# Reshaping a nanobody surface against a Dickeya NUDIX domain protein

The most distinctive residue at this site is an arginine on a strand of the target: a fixed positive charge with greasy and aromatic side chains for neighbors. A binder here has to answer that charge and also fill the oily surface around it. The target is a NUDIX domain-containing protein from Dickeya, and the binder is a nanobody, numbered sequentially along its chain.

Target sequence: MKSTTRAIRFVLPPNTIRNMTNGIFLPPLISCCIPLIRRDIVIRCACLVHYLNNQLLVVKPRNKNVWYLPGGKIDDGENIRSALIRELQEELNIQLREEDITYLRSVIGPSHDYFDDTLLHCFTTTAASLDIQPNNEIEQARYIAYGDVEVAPLVSAFIR

Starting nanobody sequence: EVQLVESGGGTVQPGGSLRLSCEVSGTDLRYIIMGWDRQAPGKQRELVATIRLSGITNYADSVKGRFAISRDKDKNTVYLEMNNLKPEDTAVYYCDVQYFDEEVEEDKRSWGQGTQVTVSS

The structures and the rankings below were all computed, not measured, so "higher" and "lower" always refer to predicted binding.

The arginine is the target's Arg44. In the starting design, the binder's Asp107, in CDR3, formed a salt bridge with it and a hydrogen bond to the target's His121. Nearby in CDR3, the binder's Phe100 lay against the target's Ile80, Tyr103 and His121, while its Glu105 paired with the target's Arg81. At another part of the site, Arg52 in CDR2 formed a salt bridge with Asp117, on a target loop. Ile32 in CDR1 rested on the target's Ile108 and Leu119.

This starting design was the first parent. Each variant was compared with the parent of the moment and replaced it only if it ranked higher.

## L53A

The L53A variant, a change in CDR2, ranked about level with the parent, which stayed in place. Leu53 had only a slight contact with the target's Ile108, and Ala53 had no lasting contact at all. The smaller side chain probably cost little because there was little contact to lose.

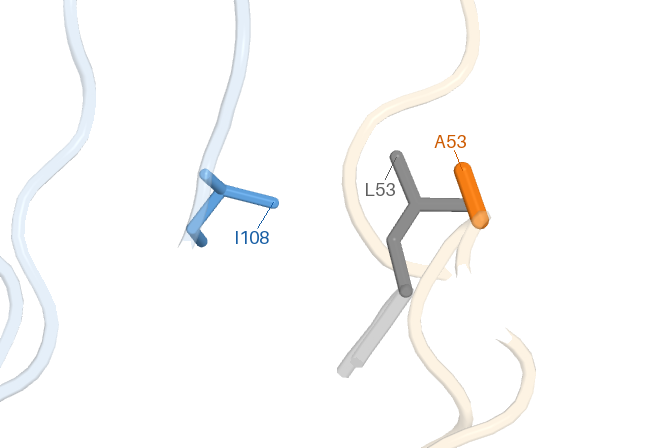
Close-up of L53A near the target's Ile108, with the old side chain in gray, the new one in orange and the target's residues in blue. Dashes in these pictures mark polar contacts in a single prediction; the text goes by what most predictions agree on, which may be fewer bonds.

## T50S and D107G

With T50S in CDR2 and D107G in CDR3 made together, the variant ranked far lower, and the parent was kept. Thr50 had no lasting contact with the target. Asp107 had its salt bridge with Arg44, its hydrogen bond to His121, and packing against Ile37 and His121. Glycine has no side chain to replace any of that, which may account for much of the drop. The two changes were not separated, though, and the variant's predicted placement was too uncertain for its own contacts to be read.

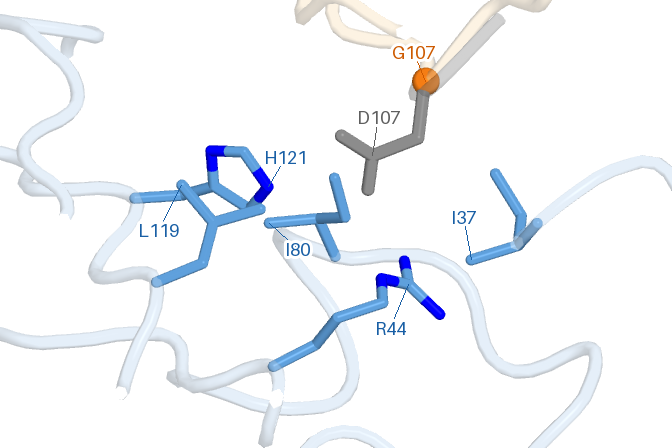
Close-up of D107G, with the target's Ile37, Arg44, Ile80, Leu119 and His121.

## I56T and D107N

Far lower was also the result for I56T combined with D107N, so the parent did not change. Ile56, in CDR2, had made only a glancing contact with the target's Asp117. Asn107 is close to aspartate in size and is still polar, but it carries no negative charge to pair with Arg44. That missing charge is a plausible reason for the fall, though the pairing with I56T leaves it unproven. Again, the binder could not be placed with confidence.

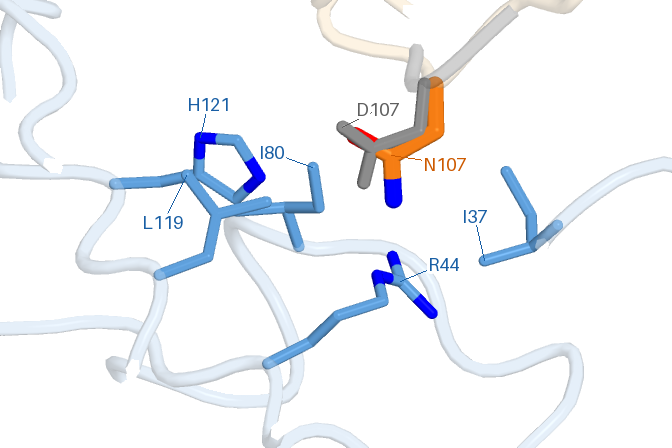
Close-up of D107N, with the target's Ile37, Arg44, Ile80, Leu119 and His121.

## N58K

N58K, a single change in CDR2, ranked higher and became the new parent. Asn58 had no lasting contact with the target, whereas Lys58 formed a salt bridge with Asp117. A positive side chain facing a negative one is the likely source of the gain. It came even though the binder shifted and lost two framework contacts: the salt bridge from Asp37 to the target's Arg38, and the packing of Trp111 against Ile34.

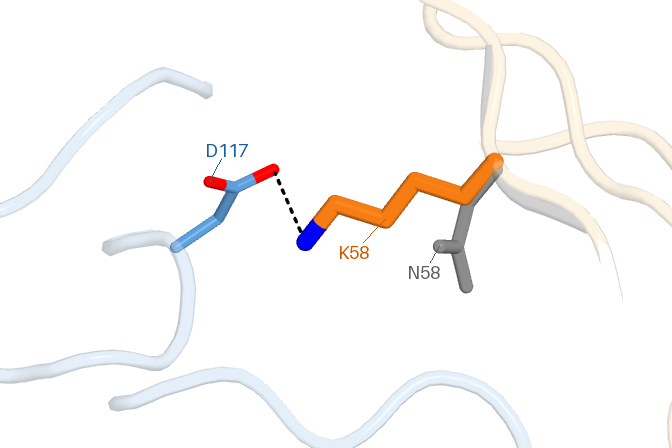
Close-up of N58K beside the target's Asp117.

## F100L

The F100L variant, changed in CDR3, ranked lower than the parent carrying Lys58, and was not adopted. Phe100 had rested against Ile80, Tyr103 and His121. Leu100 touched Ser106 instead, and the binder shifted. Nearby, Glu105 lost its packing against Arg81. Leucine is greasy but smaller and not aromatic, so it probably filled this part of the surface less well.

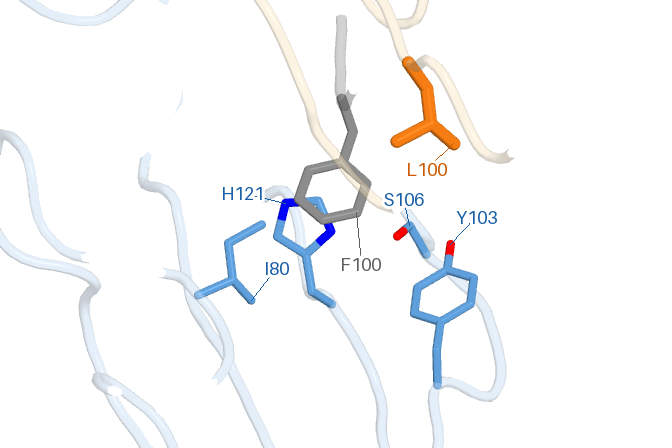
Close-up of F100L, with the target's Ile80, Tyr103, Ser106 and His121.

## F100Y

Tyrosine at the same position, F100Y, also ranked lower, and the parent held. Here the contacts gave little away: Tyr100 kept the same three neighbors, Ile80, Tyr103 and His121, although the binder shifted slightly in its placement. Tyrosine differs from phenylalanine by one polar hydroxyl group, which may have been less welcome in this mostly greasy setting.

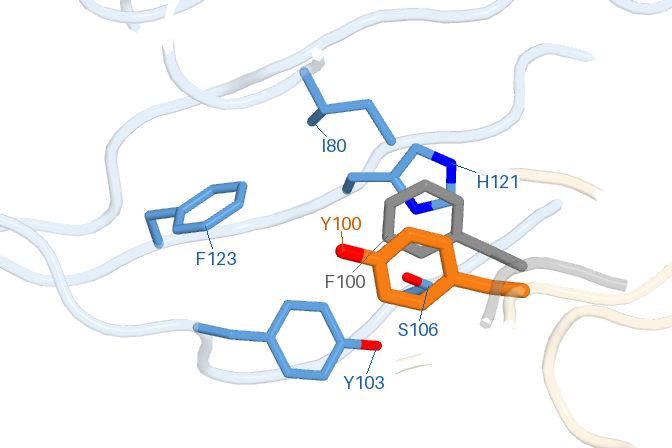
Close-up of F100Y, with the target's Ile80, Tyr103, Ser106, His121 and Phe123.

## D28G and R52N

D28G in CDR1 and R52N in CDR2, made together, gave a variant that ranked higher, and both were carried forward. Neither Asp28 nor Gly28 had a lasting contact with the target. Arg52 had packed against Ile108 and shared Asp117 with Lys58. Asn52 kept the packing but gave up the salt bridge, leaving Lys58 to pair with Asp117. The binder also shifted, and the side chain of Ser54 gained a hydrogen bond to the backbone of Ile108. With Lys58 in place, a second positive charge at Asp117 may have been dispensable, but the gain belongs to the pair of changes and cannot be divided between them.

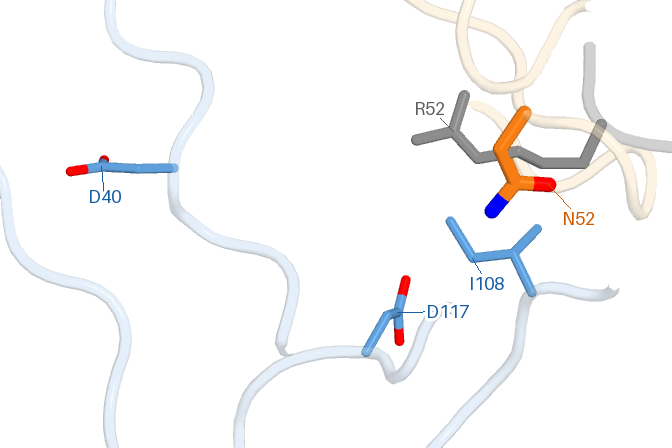
Close-up of R52N, with the target's Asp40, Ile108 and Asp117.

## R30Q and F100L

R30Q in CDR1, joined with F100L, ranked far lower, and the parent stayed. Arg30 had made a hydrogen bond to the target's Tyr103 and packed against Ser106, while Phe100 still held its three neighbors. Leu100 had already ranked lower by itself in an earlier parent, so the loss of the aromatic ring probably contributed here. How much Gln30 added is unknown, and the uncertain placement offers no contacts to settle it.

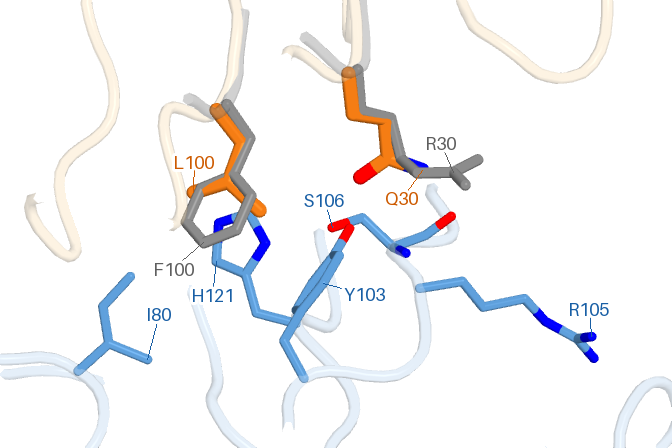
Close-up of R30Q and F100L, with the target's Ile80, Tyr103, Arg105, Ser106 and His121.

## L53I and D107E

The variant with L53I and D107E together ranked far lower, leaving the parent unchanged. Ile53 packed against Ile108, a firmer contact than Leu53 had made. Glu107 kept both the salt bridge with Arg44 and the hydrogen bond to His121, but lost its packing against His121. The binder shifted too, and Lys58 lost its salt bridge with Asp117. That lost charge pair may explain part of the fall, but neither change can be singled out.

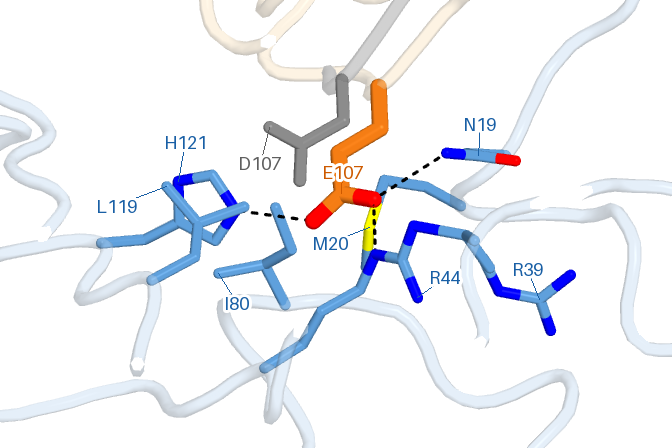
Close-up of D107E, with the target's Asn19, Met20, Arg39, Arg44, Ile80, Leu119 and His121.

## F100I and D107T

Made together, F100I and D107T ranked far lower, and the parent remained. Ile100 is greasy but lacks an aromatic ring, and Thr107 is polar but uncharged. The variant therefore lacked both the ring beside Tyr103 and the negative charge facing Arg44, a likely double loss. Its placement was too uncertain to show what either new side chain did.

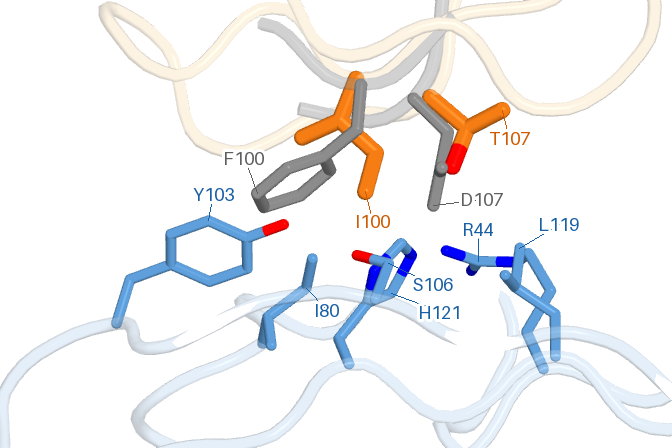
Close-up of F100I and D107T, with the target's Arg44, Ile80, Tyr103, Ser106, Leu119 and His121.

## R30V

R30V ranked higher and became the parent. On paper it gave up contacts: Arg30's hydrogen bond to Tyr103 and its packing against Ser106 were replaced by a faint touch from Val30 on Tyr103. The binder shifted, and Asp96 lost a salt bridge with the target's Arg39, while the binder's Arg109 moved away from that same arginine, whose charge it shares. The listed contacts do not explain why this variant ranked higher.

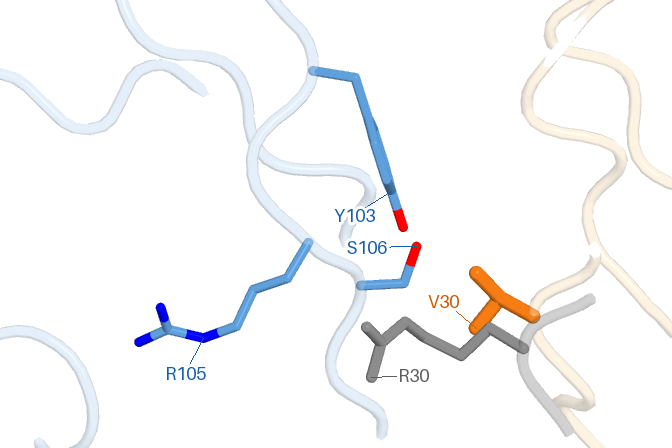
Close-up of R30V, with the target's Tyr103, Arg105 and Ser106.

## E102P and V104D

Two CDR3 changes, E102P and V104D, left the variant ranked about level with the parent, which was retained. Glu102 had packed against Tyr103, and Pro102 did the same. Neither Val104 nor Asp104 had a lasting contact with the target. The contact at position 102 apparently did not depend on glutamate's charge.

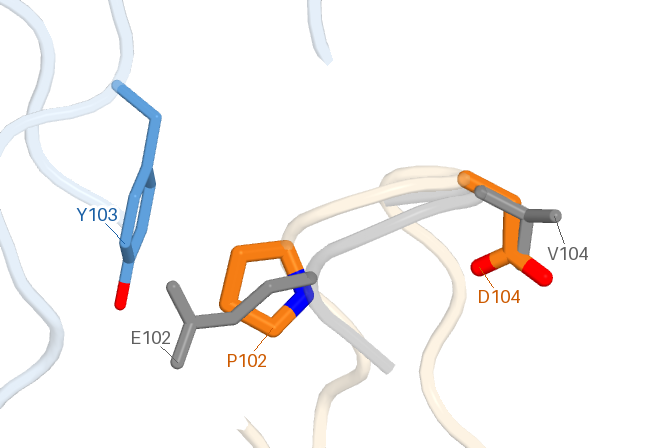
Close-up of E102P and V104D near the target's Tyr103.

## D107E

Tested alone in the parent carrying Val30, D107E ranked lower and was not kept. Glu107 still packed against Arg44 and formed a salt bridge with it, but the packing and hydrogen bond to His121 were gone, and the binder sat differently on the target. Glutamate has the same charge as aspartate on a longer side chain, so the extra length probably suited this spot less well.

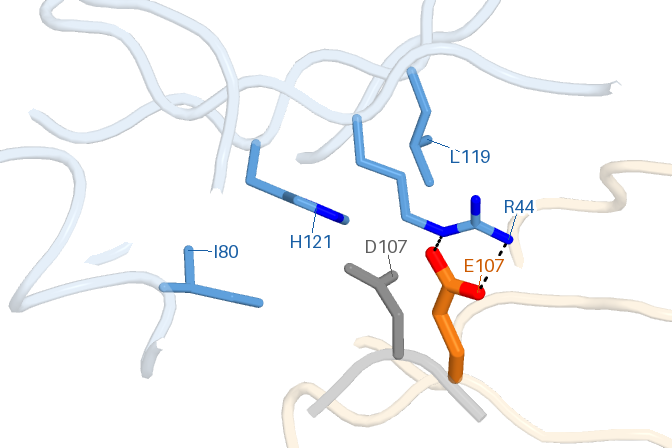
Close-up of D107E, with the target's Arg44, Ile80, Leu119 and His121.

## D107R

D107R, also a single change, ranked far lower, and the parent stood. Arg107 put a positive charge close to the target's Arg44, where Asp107 had offered a negative one. The contacts with His121 disappeared as well, and the binder took up a different placement. Repulsion between like charges is the likely reason.

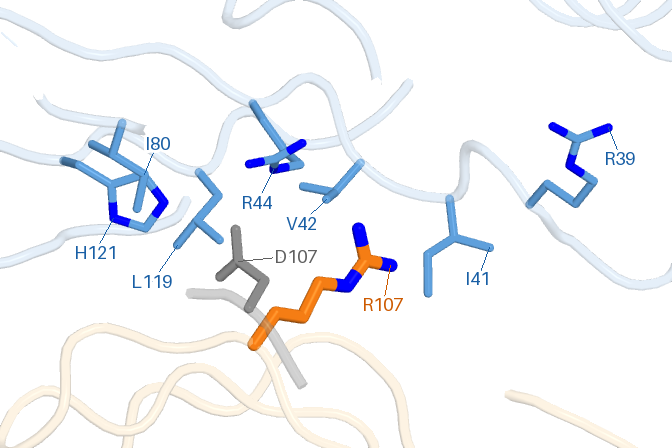
Close-up of D107R, with the target's Arg39, Ile41, Val42, Arg44, Ile80, Leu119 and His121.

## I56Y and F100N

The variant joining I56Y to F100N ranked far lower, so the parent was unchanged. Ile56 had no lasting contact with the target in this parent, while Phe100 still rested against Ile80, Tyr103 and His121. Asparagine is smaller and polar, a probable mismatch for that surface. The part played by Tyr56 cannot be separated, and the binder's placement was uncertain.

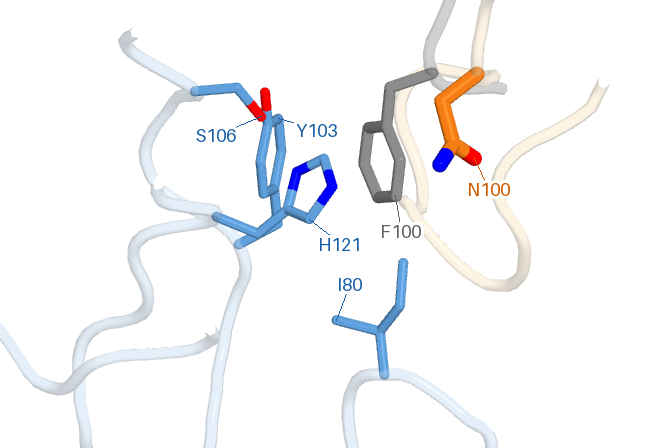
Close-up of F100N, with the target's Ile80, Tyr103, Ser106 and His121.

## The final design

The last parent was the best design overall. It carried D28G, R30V, R52N and N58K, and ranked far higher than the starting design, with moderate confidence in its predicted interface.

Final nanobody sequence: EVQLVESGGGTVQPGGSLRLSCEVSGTGLVYIIMGWDRQAPGKQRELVATINLSGITKYADSVKGRFAISRDKDKNTVYLEMNNLKPEDTAVYYCDVQYFDEEVEEDKRSWGQGTQVTVSS

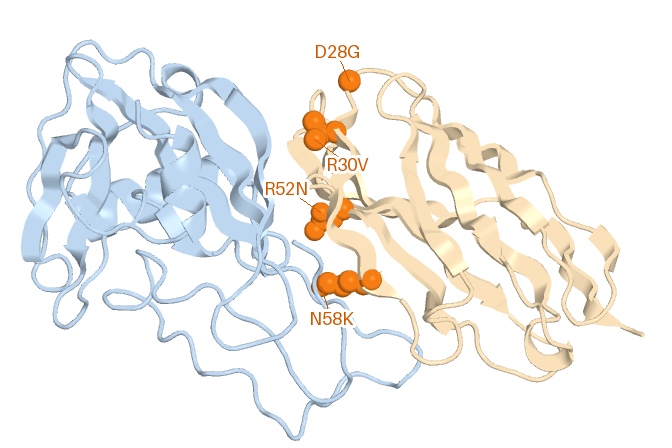
The whole final complex, with the target in pale blue, the binder in pale orange and the side chains that differ from the start shown as orange spheres.

## What this target wants from a binder

The predictions favor a short, negatively charged side chain at binder position 107, facing the target's Arg44 and His121. Aspartate served best. Glutamate alone ranked lower and arginine alone far lower. Glycine, asparagine and threonine also did badly, but only in company with other changes.

At position 100, they favor phenylalanine against Ile80, Tyr103 and His121. Leucine and tyrosine each ranked lower alone. Isoleucine and asparagine appeared only in pairs that ranked far lower, so their own effects are less certain.

For the target's Asp117, a positive side chain at position 58 is favored, and lysine there gave a clear gain by itself. With that lysine present, asparagine at position 52 was acceptable, at least alongside Gly28. At position 30, valine was favored over arginine, for reasons the contacts do not reveal.

Glu105 was never changed, but in the final design it still paired with Arg81 and packed against Phe123, so keeping it is the cautious choice. Positions 53 and 102 look more forgiving: alanine at 53 made little difference, as did proline at 102 when paired with V104D.

The things to avoid are a positive charge facing Arg44, the loss of negative charge at position 107, and a small or polar replacement for the ring at position 100.